# Nanobody interface swaps against translation initiation factor IF-1

The target is translation initiation factor IF-1 from Candidatus Parcubacteria bacterium.

Target sequence: MSNQDKEGKIILNGIVIESLPDTHFRVQLEDGAVLLAYMSGKMKYNRIRIYVGDKVEIELDSYGGKPKLIRRK

Starting nanobody, numbered sequentially: QVQLQESGGGLVQAGGSLRLSCAASGRTFNLLAVGWFRQAPGKEREFVAAVLRTGGSTYNADSVKGRFTISRDNAKNTVSLQMNSLKPEDTAVYYCAAILASPSPSSYKWYWGQGTQVTVSS

The two are predicted to dock like this:
């Protein structure tokens, strides 16, 4: 799939500002808003490590749910 | 708590242009992004374009890159979608959508307009 999901999802850019237990992260968006995101299953399976300061992509699903961290840039 | 009103839809020949507008009202202080989705008959809803609250970053679906431009007019509190080089496959109901952060940082909420029909004839 492209960086825009055709199933009613949007992908936003942010920077990790805090690492939390259970693969959760606080991510600050370009406008200063902060979201609590969790690491995607794909990234966990590939053992991707995320650190404070990393630029990341966050997926929001129009059907709800938690913001999902889907990519380290 | 947020109301969205689309305008600008209609019938246009292939190769033509339309400009959609979305006016937002209500409690918009926690707005993250405003954008456009579309749904054609028999198809799933798909993302078209979005702009962040600050107006700095825009996002476009691959299928409309180079043809559609999203912009925000802070003076009018509106978001517009300029659609150029329209094709019959762009025929759909276009929905304005707003994404608001909830007080909890783990959540967000979507608000939707009622939709405006765009029909591109061959």

All structures and binding effects described here are computed; none is measured.

## CDR1 and its neighboring loops

The first mutant combines L31P, L32F and Y108W, and predicted binding is diminished. In the starting design, binder Leu31 has no steady contact and Leu32 rests against target Leu35. Binder Tyr108 lies along target Leu60, Asp61, Gly65 and Pro67, hydrogen-bonding to that loop's backbone. The mutant cannot be placed reliably, so no swap can be singled out, and the starting design remains the baseline.

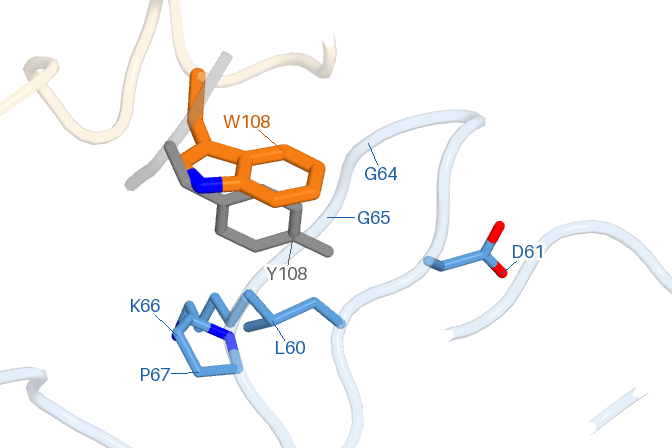
Y108W is overlaid on the earlier pose near target Leu60, Asp61 and Pro67, with the old side chain gray, the new one orange and target residues blue. Dashes in these pictures mark polar contacts in a single prediction; a bond that most other predictions lack is treated as absent in the text.

With A33L, the binder is predicted to bind more avidly. Binder Ala33 makes no steady contact, whereas leucine reaches Ile10 and Leu12 on a target strand. Covering these hydrophobic side chains probably outweighs the few CDR3 contacts lost. A33L enters the baseline.

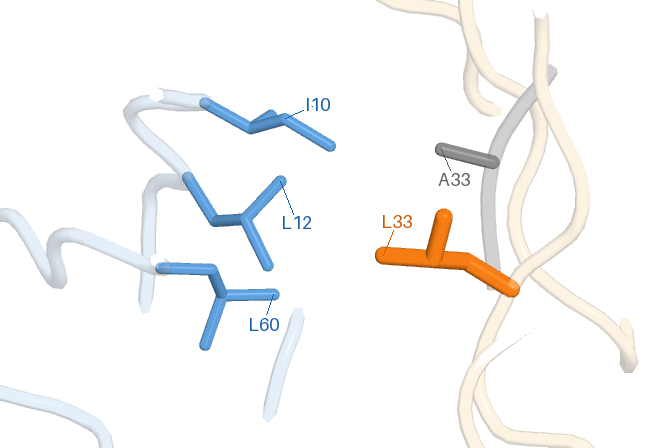
A33L is shown with target Ile10, Leu12 and Leu60.

L33T with S104P gives what is predicted to be a far poorer binder than the baseline, and no dependable pose emerges. Threonine is shorter and more polar than the leucine covering target Ile10 and Leu12. Binder Ser104 has no steady contact, but proline could distort CDR3, so either swap may be responsible.

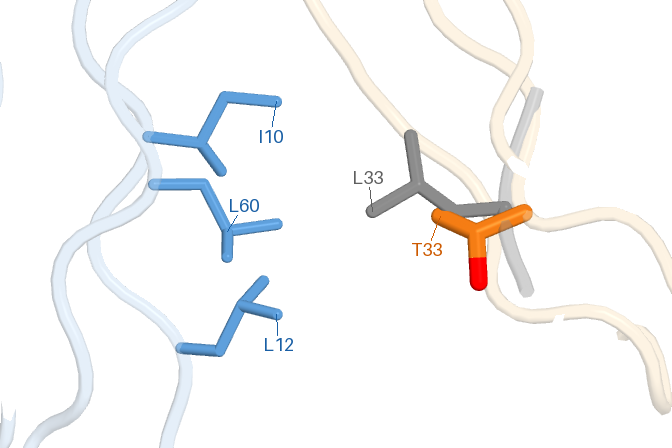
L33T is overlaid on the earlier pose near target Ile10, Leu12 and Leu60.

It would seem that S57V, S104D and P105A together leave predicted affinity higher. In CDR2, Val57 touches target Asp31 as well as the Glu30 that serine reached. In CDR3, Asp104 only grazes target Arg26, and Ala105 brushes target Val34 and Leu36, giving up proline's packing against Leu36 and Pro67. Binder Arg53 and Tyr108 gain hydrogen bonds to target Asp31 and Leu36, respectively, while Thr54 loses one to Asp31. The credit cannot be divided, and all three swaps are kept.

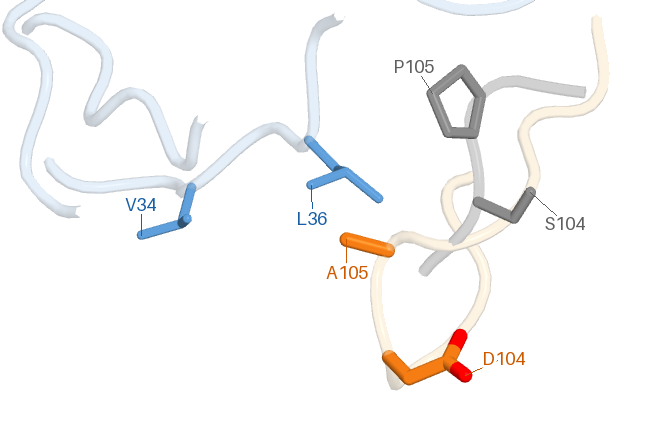
P105A and S104D are shown near target Val34 and Leu36, with the old binder overlaid on the new pose.

## CDR2 and the target's Glu30–Asp31 loop

L52I in CDR2 disfavors modelled binding. Both isomers touch target Asp31, but with isoleucine, binder Arg53 and Val57 lose their contacts to that residue. Branching next to the backbone may unsettle the loop. Leu52 stays.

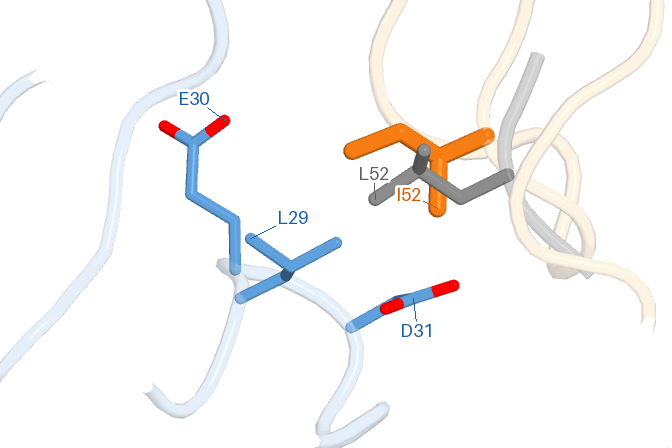
L52I is shown with target Leu29, Glu30 and Asp31.

Here L33F and Y59M are examined together, and predicted binding is reduced. Binder Phe33 keeps target Ile10 but loses Leu12. Binder Tyr59 lies against target Leu12 and hydrogen-bonds to Glu30 and the Asn13 backbone, whereas methionine, lacking the ring and hydroxyl, touches only Asn3. The pose shifts, plausibly because both holds on Leu12 are gone, and the baseline stands.

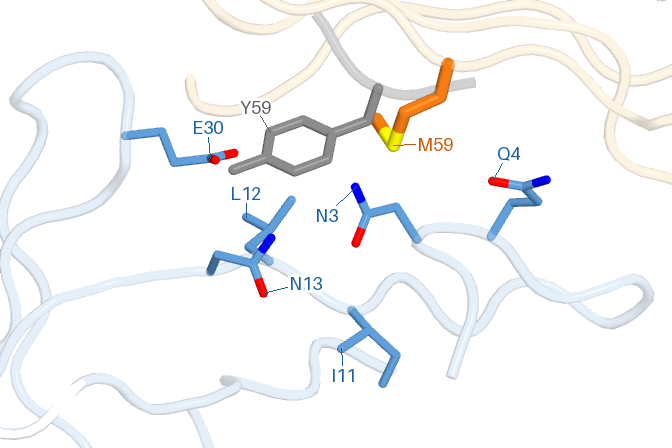
Y59M is shown with target Asn3, Leu12, Asn13 and Glu30.

With V57E, Y59R and Y108G, the binder is expected to bind far less avidly. Binder Glu57 places a negative charge beside target Glu30. Binder Arg59 trades tyrosine's contacts for target Met1 and the Ile11 backbone, and Gly108 has no ring to lay against target Leu35 and Pro67. Any of these could contribute to the loss and the accompanying shift in pose. None is kept.

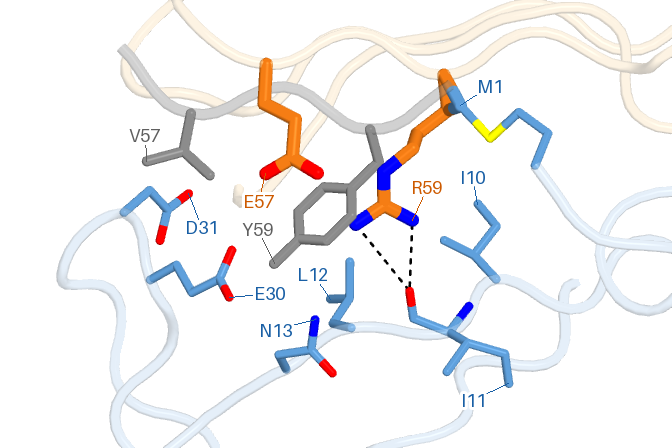
Y59R and V57E are shown with target Met1, Ile11, Leu12, Glu30 and Asp31.

The L52R mutant is predicted to be a much poorer binder than the baseline. Although binder Leu52 touches the acidic target Asp31, arginine yields no trustworthy pose. A long, charged side chain may fit badly so near target Leu12 and Leu29, and leucine is retained.

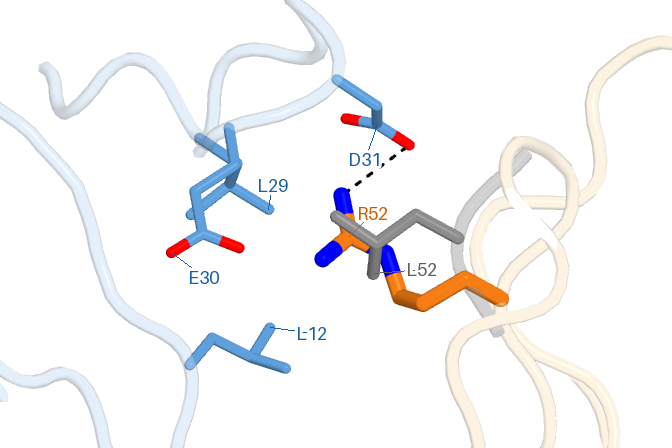
L52R is shown with target Leu12, Leu29, Glu30 and Asp31.

It would seem that L32E, V57R and Y108W leave predicted affinity lower. Binder Glu32 leaves target Leu29 for Ala33 and Val34, Arg57 forms a salt bridge with target Glu30, and Trp108 lies along target Gly65 to Pro67. However, the pose shifts, and binder framework residues Phe37 and Arg45 lose their hold around target Gly8 and Ile10. The new contacts apparently do not compensate, and the baseline is unchanged.

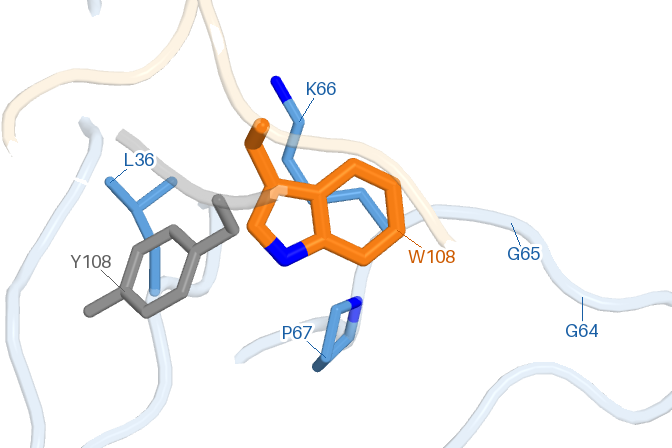
Y108W is shown near target Gly65, Lys66 and Pro67, with the old binder overlaid on the new pose.

## CDR3 and the target's Asp61–Pro67 loop

The pair K109D and W110V in CDR3 favors modelled binding. Binder position 109 has no steady contact before or after. Trp110 touches target Ile10, Asp61 and Ser62, while valine keeps only Ser62. Meanwhile, binder Ile99 regains target Leu60, and Ala105 gains packing against target Leu35 and a backbone hydrogen bond with Leu36. Removing bulk may let CDR3 settle, though the charge reversal could also matter. Both swaps join the baseline.

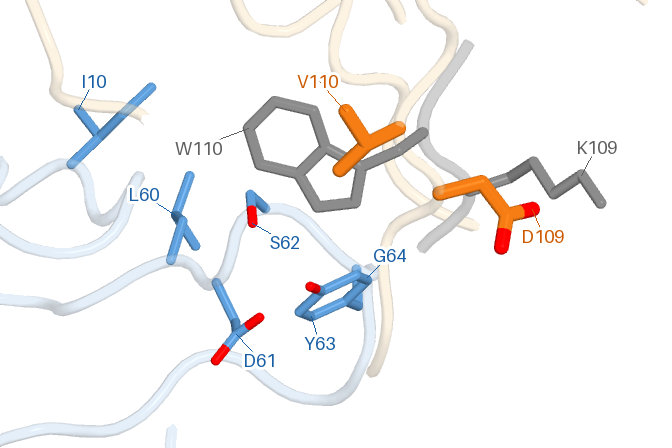
W110V and K109D are shown with target Ile10, Asp61 and Ser62.

Here Y59V and V110R are examined, and predicted binding is greatly diminished. Binder Val59 scarcely reaches target Ile11 and Leu12 and lacks tyrosine's hydrogen bonds. Binder Arg110 adds contact with target Tyr63 and a hydrogen bond to the Ser62 backbone, but Trp112 loses Ser62. Losing the tyrosine is a plausible cause, although it is not isolated. Neither swap is kept.

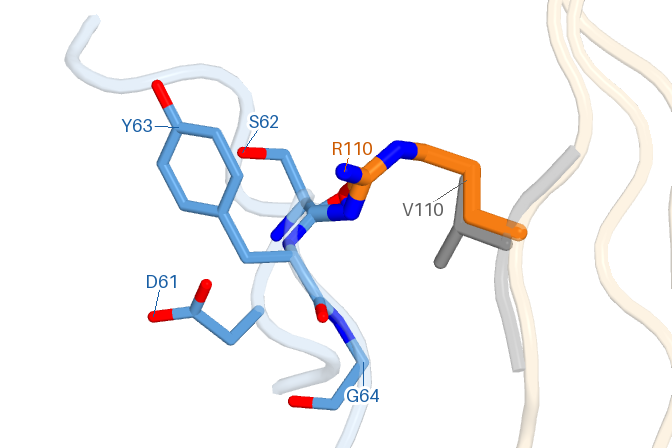
V110R is shown with target Asp61, Ser62, Tyr63 and Gly64.

With Y108L and V110I, the binder is predicted to bind much less avidly. Binder Tyr108 by now spans target Leu60, Asp61 and Gly64 through Pro67. Leucine keeps Leu60, Pro67 and a backbone bond with Gly65, but loses the rest, including the hydrogen bond to Asp61. Binder Ile110 extends to target Tyr63 and Gly64, while Ile99 loses Leu60. The broad, polar-tipped ring seems the better match for this exposed backbone, and the baseline holds.

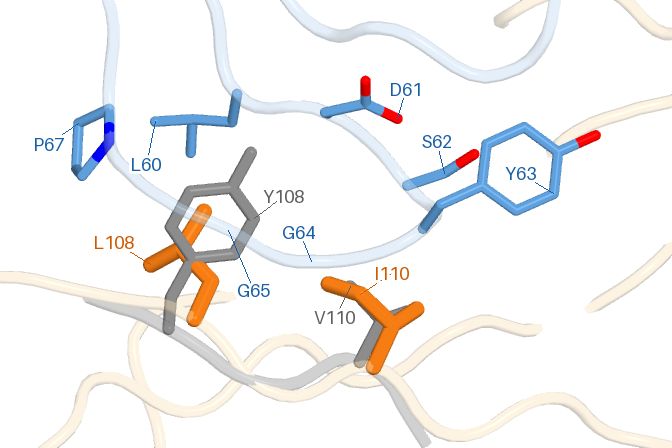
Y108L and V110I are shown with target Leu60, Asp61, Ser62, Tyr63, Gly65 and Pro67.

## The target's strands around Leu12 and Leu35

The L52F mutant is computed to be on par with the baseline. Phenylalanine keeps leucine's contact with target Asp31 and adds Leu12 and Leu29, without a predicted benefit. Given the isoleucine and arginine results, binder position 52 seems to suit a nonpolar side chain that branches away from the backbone. Leu52 remains.

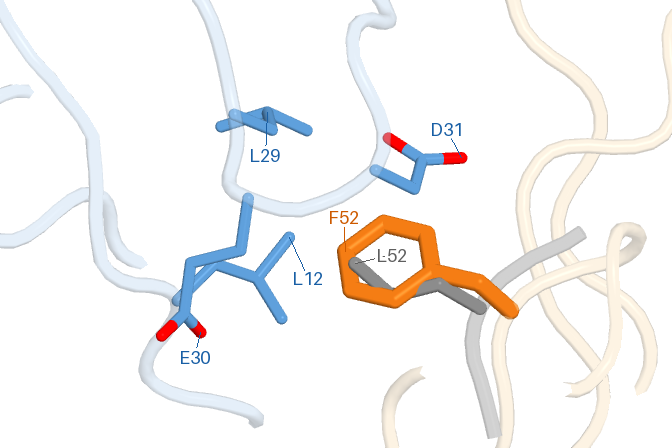
L52F is shown with target Leu12, Leu29 and Asp31.

It would seem that L33I with T54S leaves predicted affinity far lower. Binder Ile33 retains target Leu12 but misses Ile10, and Ser54, lacking threonine's methyl group, only skims target Asp31. These small changes thin the packing in two places, so their shares of the loss are unknown. Both are discarded.

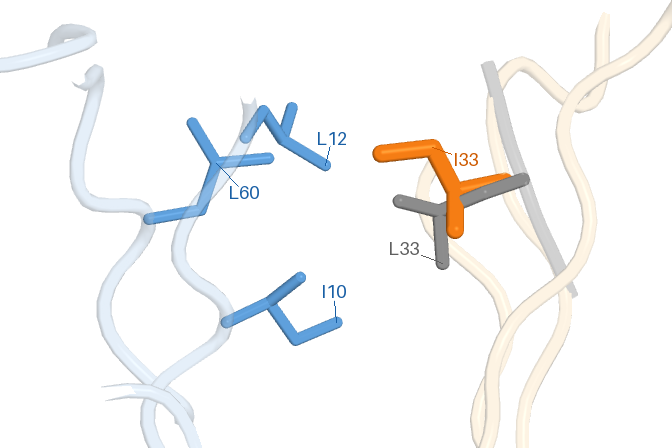
L33I is shown with target Ile10, Leu12 and Leu60.

The pair V57L and Y59G in CDR2 strongly disfavors modelled binding. Binder Leu57 loses target Asp31 and hardly meets Glu30, while Gly59 surrenders all of tyrosine's contacts. Binder Thr58 now touches target Leu12, apparently a poor substitute. The baseline is retained.

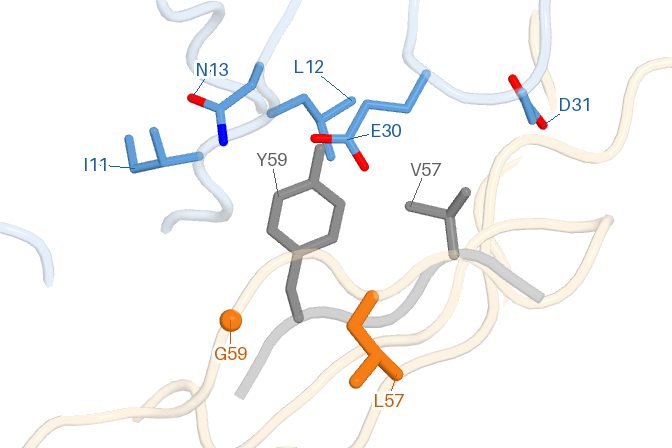
Y59G and V57L are shown with target Leu12, Asn13, Glu30 and Asp31.

Here V34N and A101L are examined, and predicted binding is enhanced. Binder position 34 has no steady contact in either form. In CDR3, Ala101 only grazes target Leu35, whereas leucine packs against it, and binder Leu52 also gains target Leu29. The added hydrophobic contact is the more obvious explanation, but an indirect effect of Asn34 cannot be excluded. Both swaps are carried forward.

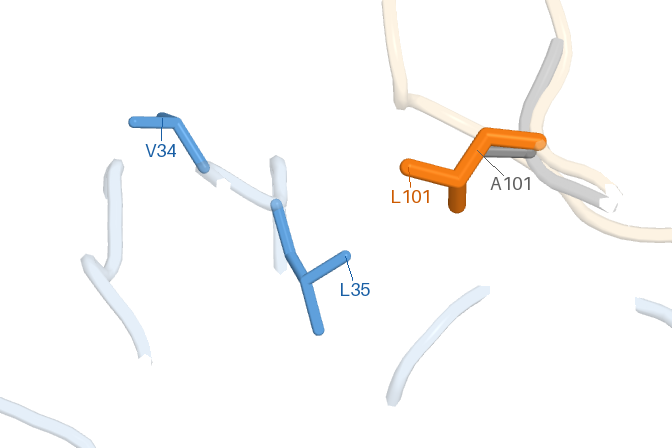
A101L is shown with target Val34 and Leu35.

With S107M, the binder is expected to bind about as before. Binder Ser107 brushes target Gly65, Lys66 and Pro67, and methionine sits more fully against the first two. This largely polar stretch may offer it little hydrophobic surface to bury. Ser107 stays.

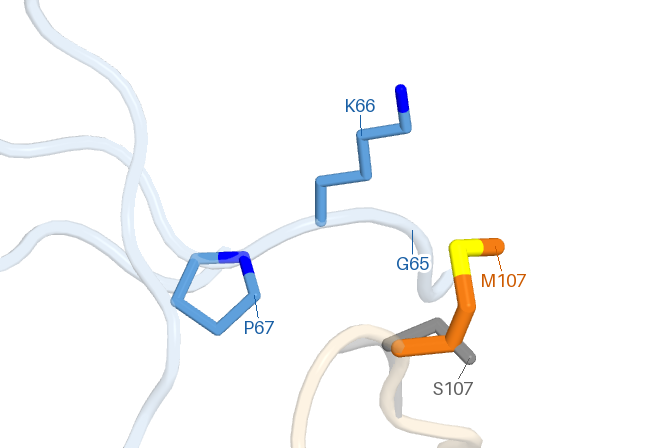
S107M is shown with target Gly65, Lys66 and Pro67.

## The interface as a whole

The best design carries A33L, V34N, S57V, A101L, S104D, P105A, K109D and W110V. It is predicted to bind far better than the starting nanobody, with a confidently modelled interface.

Final sequence: QVQLQESGGGLVQAGGSLRLSCAASGRTFNLLLNGWFRQAPGKEREFVAAVLRTGGVTYNADSVKGRFTISRDNAKNTVSLQMNSLKPEDTAVYYCAAILLSPDASSYDVYWGQGTQVTVSS

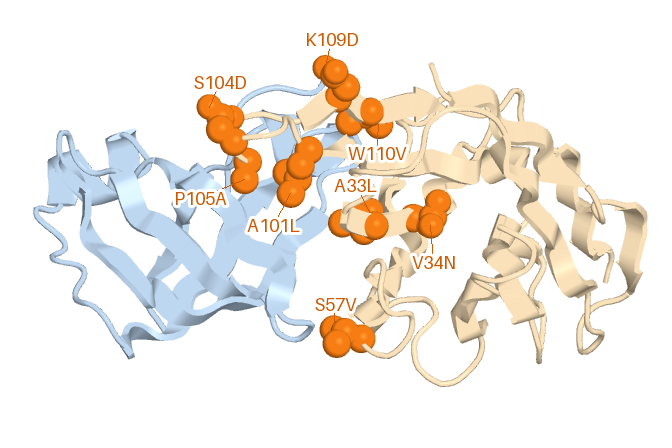
The final complex is shown with the target pale blue, the binder pale orange and side chains that differ from the start as orange spheres.

The predictions favor well-fitted hydrophobic cover on the target's strands. Binder Leu33 spans target Ile10 and Leu12 and is the only gain traced to a single swap. Framework Phe37 and Phe47 also meet Ile10, while binder Leu32 and Leu101 cover target Leu35, and Ile99 meets Leu60.

They also favor tyrosines that both pack and hydrogen-bond: binder Tyr59 at target Leu12, Asn13 and Glu30, and Tyr108 along target Leu60 to Pro67. Every mutant replacing either fares worse, though always with other swaps present.

Beside target Glu30 and Asp31, the models prefer uncharged binder residues: leucine or phenylalanine at 52, threonine at 54 and valine at 57. A compact valine at binder position 110 appears sufficient against target Ser62.

The predictions argue against isoleucine or arginine at binder position 52 and, less directly, against charge at 57 or replacing Leu33. Extra contacts alone do not ensure a predicted gain, particularly when the pose shifts and the binder's framework loses its hold near target Gly8 and Ile10.